The binding site on this XRE family transcriptional regulator, from an unclassified Sphingomonas, poses a problem of mixed chemistry. Acidic and basic side chains lie among hydrophobic ones across helices and loops, so a group that suits one patch may sit awkwardly beside the next. The binder is an antibody Fv, numbered sequentially along each chain. All structures and outcomes are computed, and none has been confirmed by experiment.

Target sequence: MILIVRGATGNIAVDATAMDVRQRLGQNIRRLRRARGLAQEKFALQFGIDRTYVSGIERGARNPTVTIVQRFADALEVPIAELFAEHE

Starting Fv: VH: EVQLVESGGGLVQPGGSLRLSCAASGFTFEALNTSWVRQAPGKGLEWVSVIRASGSTNYADSVKGRFTISRHNSKNTLYLQMNSLRAEDTAVYYCARTYGGKEVWGQGTTVTVSS VL: DIVMTQSPSFLSASVGDRVTITCRASQGVVSYNLAWYQQKPGKAPKLLIYAASHLASGVPSRFSGSGSGTEFTLTISSLQPEDFATYYCQQRNFFSPGTFGQGTKLEIK

A model of the two together, with the target as the first chain:
């Protein structure tokens, strides 16, 4: 989500960050999945979701629903907020 | 620090019902996956049920249809409703919380199913 | 369902010994989903190893885990008096209950 800050003469779009929120989600899911040693295909089977959809989410090319994001958090055994954490 | 305290165990006759509670501090049940695990006297550990942050649940085959896991988010309490109890359900029942593949366990509460 | 089988079920050893406990799965399991627990009488299980080989916080370095696929091991490199306990392996997957091995009781020789 881009934060809109109202300035003296109108709306100002505050820096949308170096990274789209979809890219941040995807990078965190990939990192956490790989830390668990899980291939995308096995991970996708556990969701009943096509591997290509999981790959698209990890690349930031998909915009999954909030409930799908929560299912990723469930599977990775982390709080949903960790899927959006900044990571160096 | 994370703490889990189970309660509600006791003696119950076969066919009876009992509800176990697990109170938590240091985290909220709605944020993480939490489980019940049991251990019959002199036996090994047996997983019973999980409720996930999403609210989705799973059960061991031995308890499906008889046990229900739930939580009350404002009370930060996990529950296990046990119906149609059998002698083989006699065990110490533990609640556990998983974070990043690591589990933290309570001290357990004892359920005895006996005539 | 995955069956986890530990060997030996019972082990007698002396302080200072190197001890190895094996856990075999009836199907391949992902190493990340494999954990080892220590349980002393009257106490809740304590996590020793997660993800097959990672030491849990506060666990002495004499404990180690290894393995993949269908065979995993827990090793205690130099047994201490406080290590006499029952040890369990556990596998967890994302959707279904984890399963525990039947346990290995480690006693003083």
């Amino acid at each position: 989500m881009i934060l809109i800050v109202r300035g003296a003469t109108g709306n100002i779009a505050v820096d949308a960050t170096a990274m789209d929120v979809r890219q941040r989600l995807g990078q965190n899911i990939r990192r956490l999945r790989r830390a668990r040693g899980l291939a995308q295909e096995k991970f996708a089977l556990q969701f009943g979701i096509d591997r290509t959809y999981v790959s698209g989410i990890e690349r930031g090319a998909r915009n999954p629903t909030v409930t799908i994001v929560q299912r990723f958090a469930d599977a990775l055994e982390v709080p949903i907020a960790e899927l959006f954490a900044e990571h160096e | 620090e994370v703490q889990l305290v189970e309660s509600g165990g006791g003696l119950v006759q076969p066919g009876g019902s009992l509800r176990l509670s697990c109170a938590a501090s240091g985290f909220t049940f709605e944020a993480l996956n939490t489980s019940w695990v049991r251990q019959a006297p002199g036996k090994g550990l047996e997983w019973v049920s999980v409720i996930r942050a999403s609210g989705s649940t799973n059960y061991a085959d031995s308890v499906k249809g008889r046990f229900t896991i739930s939580r009350h988010n404002s009370k930060n309490t996990l529950y296990l409703q046990m119906n149609s109890l059998r002698a083989e359900d006699t065990a110490v029942y533990y609640c556990a919380r998983t974070y990043g593949g690591k589990e933290v366990w309570g001290q357990g509460t004892t359920v005895t199913v006996s005539s | 369902d995955i069956v986890m089988t530990q060997s030996p079920s019972f082990l007698s050893a002396s302080v200072g010994d190197r001890v190895t406990i094996t856990c075999r799965a009836s199907q391949g399991v992902v190493s990340y989903n494999l954990a080892w627990y220590q349980q002393k009488p009257g106490k809740a299980p304590k996590l020793l190893i997660y993800a097959a080989s990672h030491l849990a916080s506060g666990v002495p370095s004499r404990f180690s885990g290894s393995g993949s696929g269908t065979e995993f091991t827990l090793t205690i490199s130099s047994l201490q008096p406080e290590d006499f306990a029952t040890y369990y392996c556990q596998q967890r997957n994302f959707f279904s209950p984890g399963t525990f091995g039947q346990g290995t009781k480690l006693e003083i020789k």

At the outset, the heavy chain covers the target from Asp74 to Glu82, while the light chain meets Arg36, Leu38, Gln46, Phe47 and Glu77. Each variant is built on and compared with the baseline, the best design so far.

The first variant combines heavy A53N and G100R, and ranks far worse. In the baseline, heavy Ala53 in CDR-H2 grazes the target's Gln70 and Asp74, and heavy Gly100 in CDR-H3 shares a backbone hydrogen bond with Glu77. Both edits add bulk, but the variant has no reliable pose from which to assign the cause.

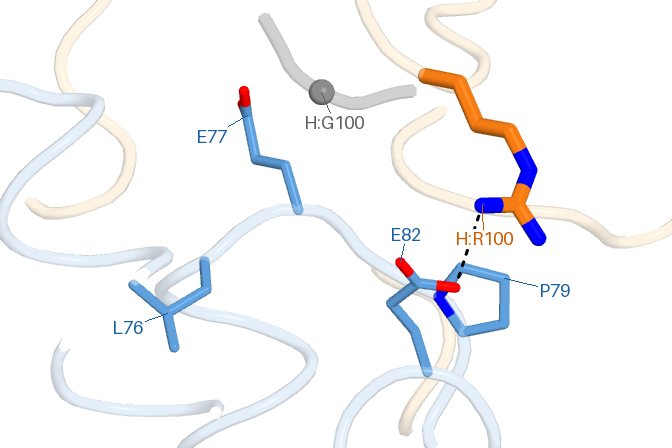
Heavy G100R near target Leu76, Glu77, Pro79 and Glu82, with the old side chain gray, the new one orange and target residues blue. Dashes in these pictures mark polar contacts in a single prediction; the discussion ignores those that don't recur across predictions.

With heavy A31D and light F95D, predicted affinity increases. Heavy position 31 in CDR-H1 only brushes the target's Val78 and Pro79, before and after. Light Phe95 in CDR-L3 rests against Gln46 and Phe47, whereas the aspartate makes no lasting contact, and heavy Tyr99 gains packing against Glu82. These contacts do not readily explain the gain, but the ring at light 95 appears dispensable. Both edits enter the baseline.

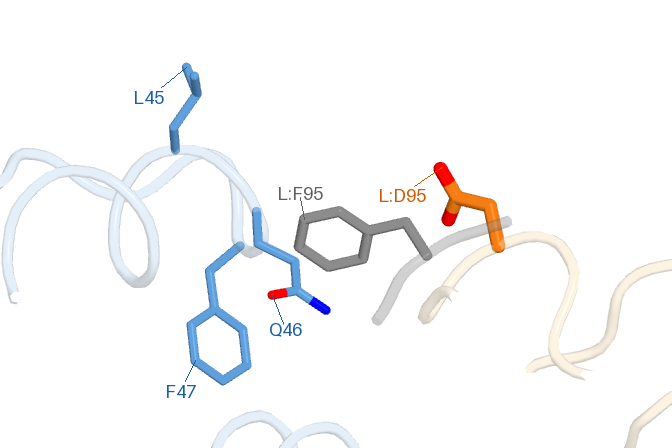
Light F95D near target Leu45, Gln46 and Phe47.

Light N33V with light F94N makes predicted binding much weaker. The edits remove a hydrogen bond from light Asn33 in CDR-L1 to the target's Arg36, and the ring of light Phe94, which lies over Gln46, Asp74 and Ala75. A small amide may cover that helical surface poorly, although no dependable structure emerges to check this.

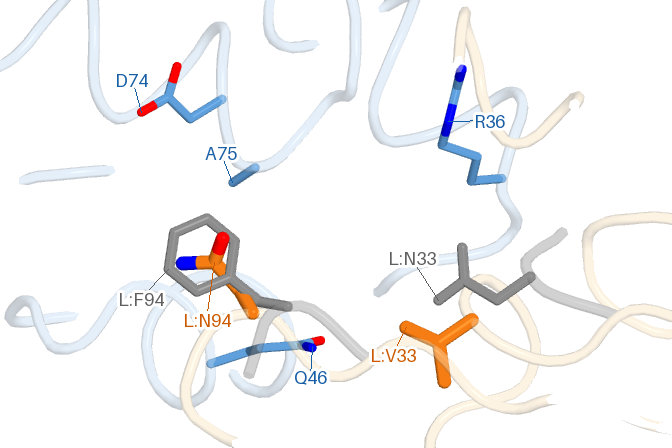
Light F94N and N33V near target Arg36, Gln46, Asp74 and Ala75.

The variant carrying heavy G100R, heavy E103T and light N33F ranks better. Heavy Arg100 keeps the backbone bond to the target's Glu77, lies along Val78 and forms a salt bridge with Glu82, despite the nearby positive charges of Arg31 and Arg36. Light Phe33 exchanges the bond to Arg36 for packing against Glu77, and light Tyr32 gains hydrogen bonds to both. Heavy position 103 stays clear of the target.

The salt bridge is a plausible contributor, though no edit is isolated. Arginine is evidently tolerated here, which casts suspicion on heavy A53N in the first variant, albeit in a different background. All three edits are carried forward.

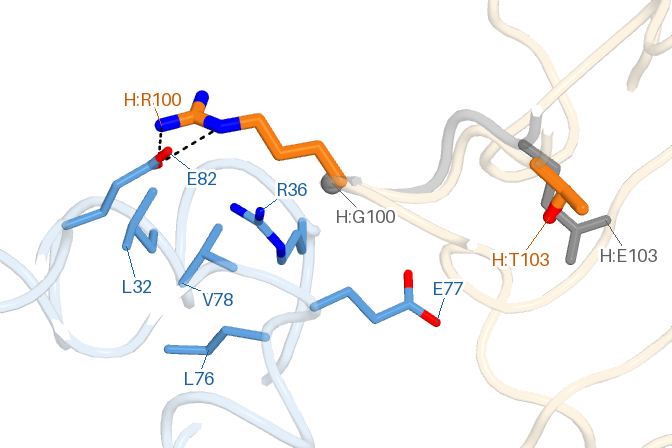
Heavy G100R and E103T, with target Arg36, Glu77, Val78 and Glu82.

Predicted affinity decreases with heavy T98Y and R100K. Heavy Lys100 preserves the salt bridge to the target's Glu82, but heavy Tyr98 scarcely reaches Glu77, against which the threonine fitted. Light Tyr32 also loses its hold on Glu77. A positive charge at heavy 100 thus seems insufficient when the fit around this glutamate loosens.

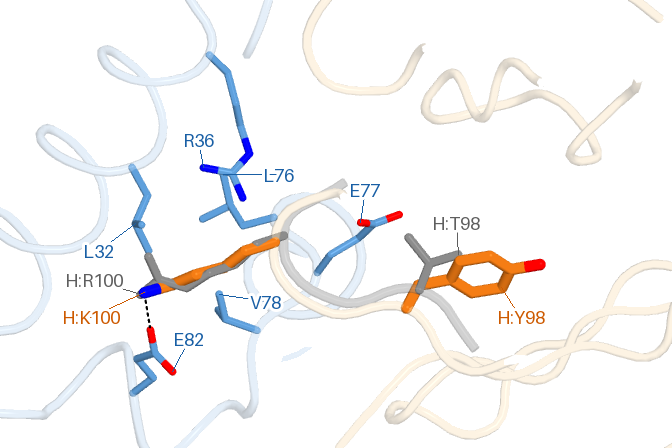
Heavy R100K and T98Y near target Arg36, Glu77, Val78 and Glu82.

Heavy D31M and L32V together rank far worse. Heavy Met31 touches the target's Pro79, as the aspartate does in the current baseline. Heavy Leu32 covers both Val78 and Pro79, but the shorter valine only skims Pro79. Lost hydrophobic cover on this loop is a likely cost.

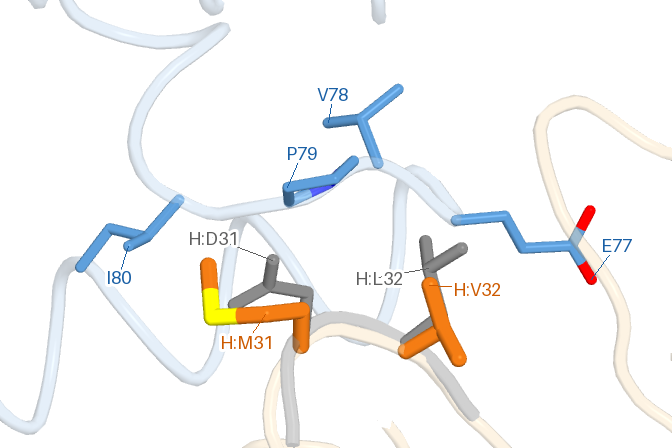
Heavy D31M and L32V near target Glu77, Val78, Pro79 and Ile80.

For heavy G101R with light Y32H, predicted binding is far weaker. In the baseline, the backbone of heavy Gly101 bonds to the target's Glu77, while light Tyr32 lies against Arg36 and Glu77 and bonds to both and to the Leu76 backbone. Arginine may crowd the glycine's place and histidine offers a smaller, more polar ring, but the pose is too uncertain to tell.

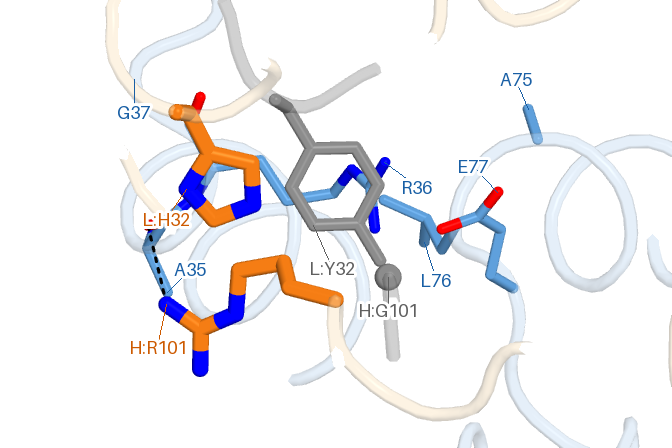
Light Y32H and heavy G101R near target Arg36, Leu76 and Glu77.

Combining heavy R52Y, heavy T98M and light F94Y brings a large decrease in predicted affinity. The original residues lie against the target's Asp74, its Glu77, and its Gln46, Phe47 and Ala75, respectively. With three contact sites altered and no trustworthy pose, the loss cannot be apportioned.

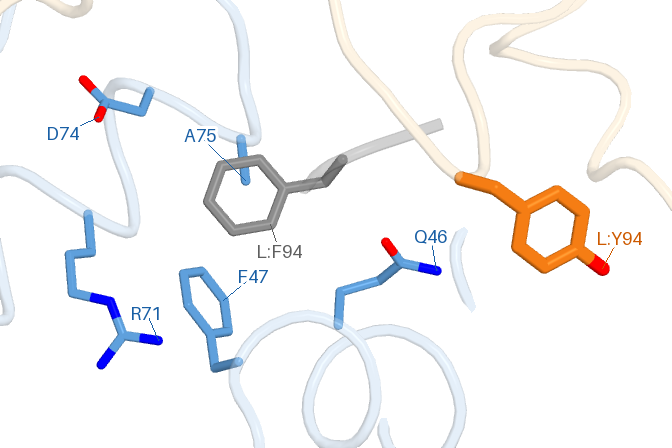
Light F94Y, laid onto the earlier design's pose, near target Gln46, Phe47, Asp74 and Ala75.

Heavy R100Y paired with light F33I also ranks far worse. Heavy Tyr100 meets the target's Leu32 and Val78, but offers Glu82 a neutral hydrogen bond in place of the salt bridge. Light Ile33 loses the contact with Glu77, light Val30 leaves Leu38, and light Tyr32 gives up its bonds to Arg36 and Glu77. The new hydrophobic contact apparently cannot offset losses on both chains.

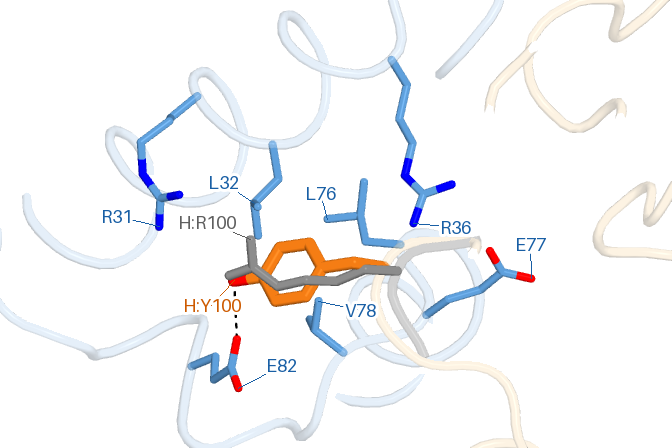
Heavy R100Y near target Leu32, Glu77, Val78 and Glu82.

Predicted binding weakens with light V30A, Y32W and F94S. Light Ala30 has only a glancing contact with the target's Leu38, which the valine covered. Light Trp32 retains packing against Arg36 and a bond to Glu77 but no longer lies against the latter, and light Ser94 keeps Ala75 while losing Gln46 and Phe47. Each edit gives up some packing, a plausible shared cause.

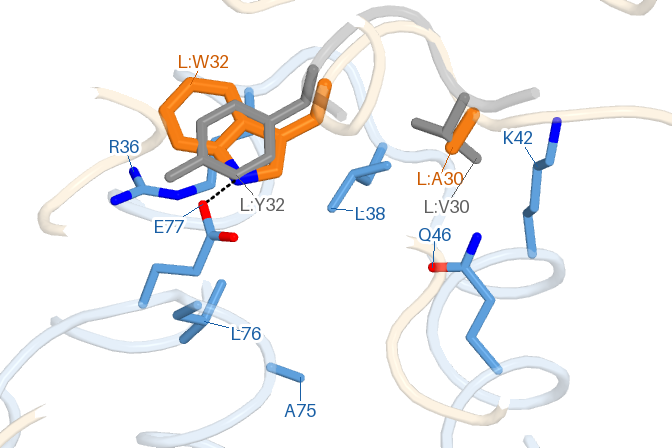
Light Y32W and V30A near target Arg36, Leu38, Lys42 and Glu77.

The variant with heavy L32G and light F94L ranks worse. Glycine vacates the target's Val78 and Pro79, heavy Ala53 takes up contact there, and heavy Asn33 and Ser54 each lose a hydrogen bond to Asp74. Light Leu94 still meets Phe47, now with Arg71 and Asp74, and bonds to Gln46 through its backbone. The binder seems to shift, at the expense of its grip on Asp74.

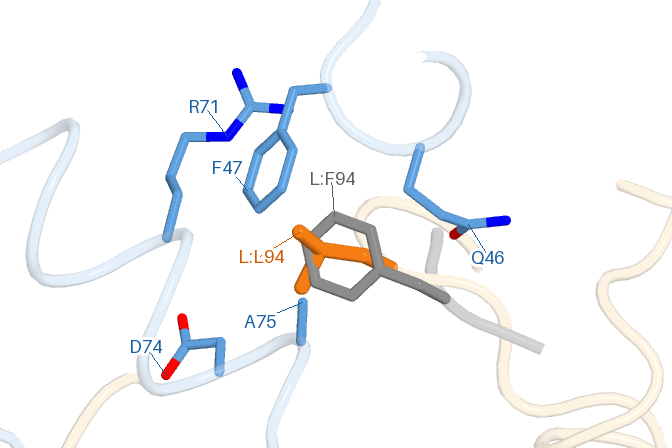
Light F94L near target Gln46, Phe47, Arg71 and Asp74.

Predicted affinity decreases sharply with heavy R100S and light Y32S. Heavy Ser100 retains only the backbone bond to the target's Glu77, forfeiting Val78 and Glu82. Light Ser32 contacts Arg36 and Leu38 but not Glu77. Serine is probably too short to stand in for either residue.

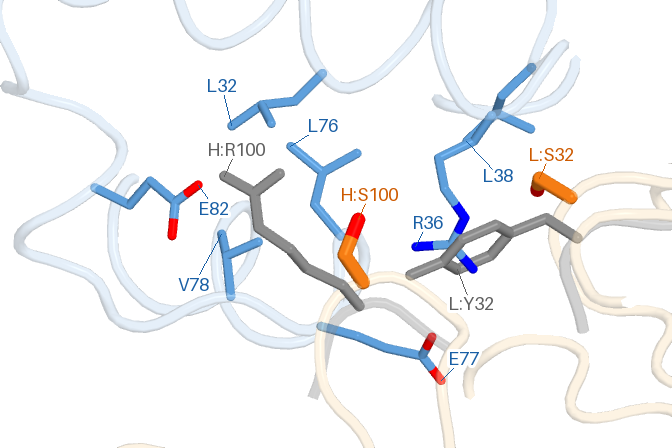
Heavy R100S and light Y32S near target Arg36, Leu38, Glu77 and Glu82.

Light Y32M with light R92N gives weaker predicted binding. Light Met32 lies among the target's Arg36, Leu38 and Leu76, away from Glu77, and light Asn92 cannot sustain the salt bridge that arginine made to Glu77 from CDR-L3. That glutamate loses a ring and a countercharge together, which may explain the decline.

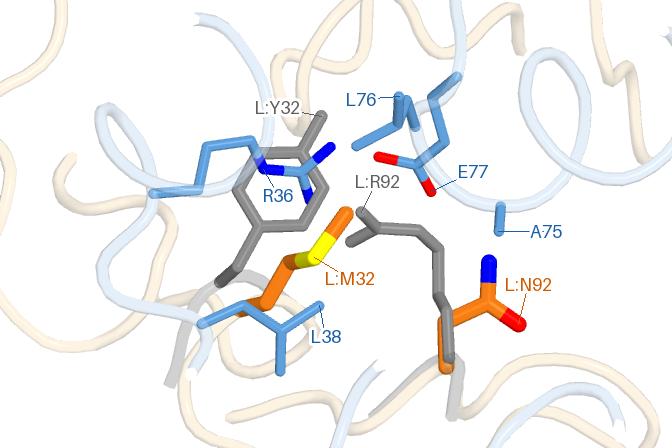
Light Y32M and R92N near target Arg36, Leu38, Leu76 and Glu77.

With heavy Y99H and light Y32V, the design ranks far worse. Heavy His99 still bonds to the target's Glu82 and touches Val78, but lacks the tyrosine's packing against Pro79 and Glu82. Light Val32 reaches only Leu38, which light Val30 releases. Keeping a hydrogen bond does not appear to compensate for the lost aromatic surface.

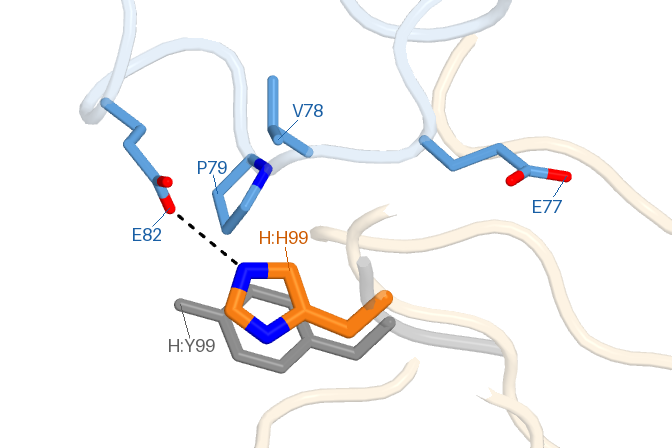
Heavy Y99H near target Glu77, Val78, Pro79 and Glu82.

Heavy L32I and light F94P cause a large decrease in predicted affinity. Isoleucine contacts the target's Val78 and Pro79 as leucine does, while proline keeps Gln46 and Ala75 but loses Phe47. So modest a change in contacts hardly accounts for the result; altered branching or a constrained CDR-L3 backbone may contribute.

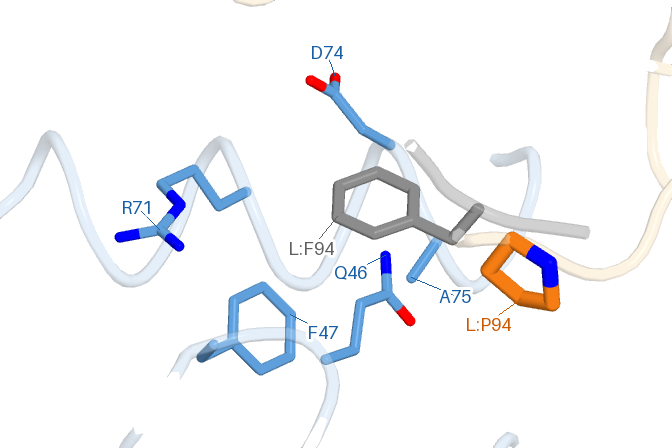
Light F94P near target Gln46, Phe47 and Ala75.

Heavy R52Y with light Y32F makes predicted binding stronger. Heavy Tyr52 lies against the target's Asp74, as the arginine did. Light Phe32 keeps the packing against Arg36 and Glu77 while shedding the tyrosine's hydrogen bonds, suggesting that the six-membered ring matters more than its hydroxyl. The contacts do not show which edit brings the gain, and both are kept.

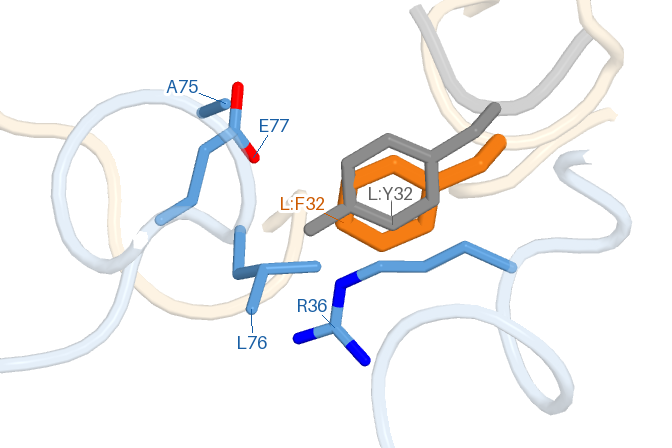
Light Y32F near target Arg36, Ala75, Leu76 and Glu77.

This last variant is the best overall, with a confidently modelled interface, and ranks far better than the starting design. It carries heavy A31D, R52Y, G100R and E103T, and light Y32F, N33F and F95D. In its model, light Phe33 lies against the target's Leu38.

Final Fv: VH: EVQLVESGGGLVQPGGSLRLSCAASGFTFEDLNTSWVRQAPGKGLEWVSVIYASGSTNYADSVKGRFTISRHNSKNTLYLQMNSLRAEDTAVYYCARTYRGKTVWGQGTTVTVSS VL: DIVMTQSPSFLSASVGDRVTITCRASQGVVSFFLAWYQQKPGKAPKLLIYAASHLASGVPSRFSGSGSGTEFTLTISSLQPEDFATYYCQQRNFDSPGTFGQGTKLEIK

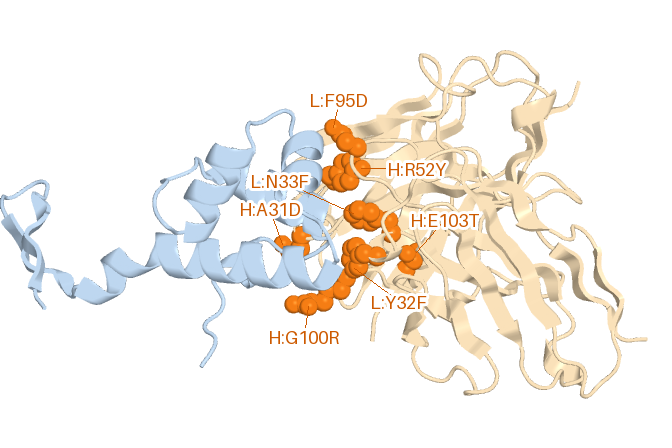
The final complex, with the target pale blue, the binder pale orange and side chains that differ from the start as orange spheres.

Because every variant combines edits, the preferences at individual positions remain inferences. The predictions favor a binder that surrounds the target's Glu77, using a salt bridge from light Arg92, packing from heavy Thr98 and light Phe32, and backbone bonds from heavy positions 100 and 101. They favor heavy Leu32 and Tyr99 over Val78 and Pro79, and an arginine at heavy 100 reaching Glu82. Asp74 is held by hydrogen bonds from heavy Asn33, Ala53 and Ser54, with Tyr52 alongside. On the light chain, Val30 and Phe33 cover Leu38, and Phe94 covers Gln46, Phe47 and Ala75, while position 95 needs no contact.

The predictions disfavor designs that shorten or reshape heavy Leu32, replace light Phe94 or heavy Arg100, or put anything tried other than phenylalanine or tyrosine at light 32. Throughout, they favor well-fitted packing around the charged pairs over the preservation of every hydrogen bond.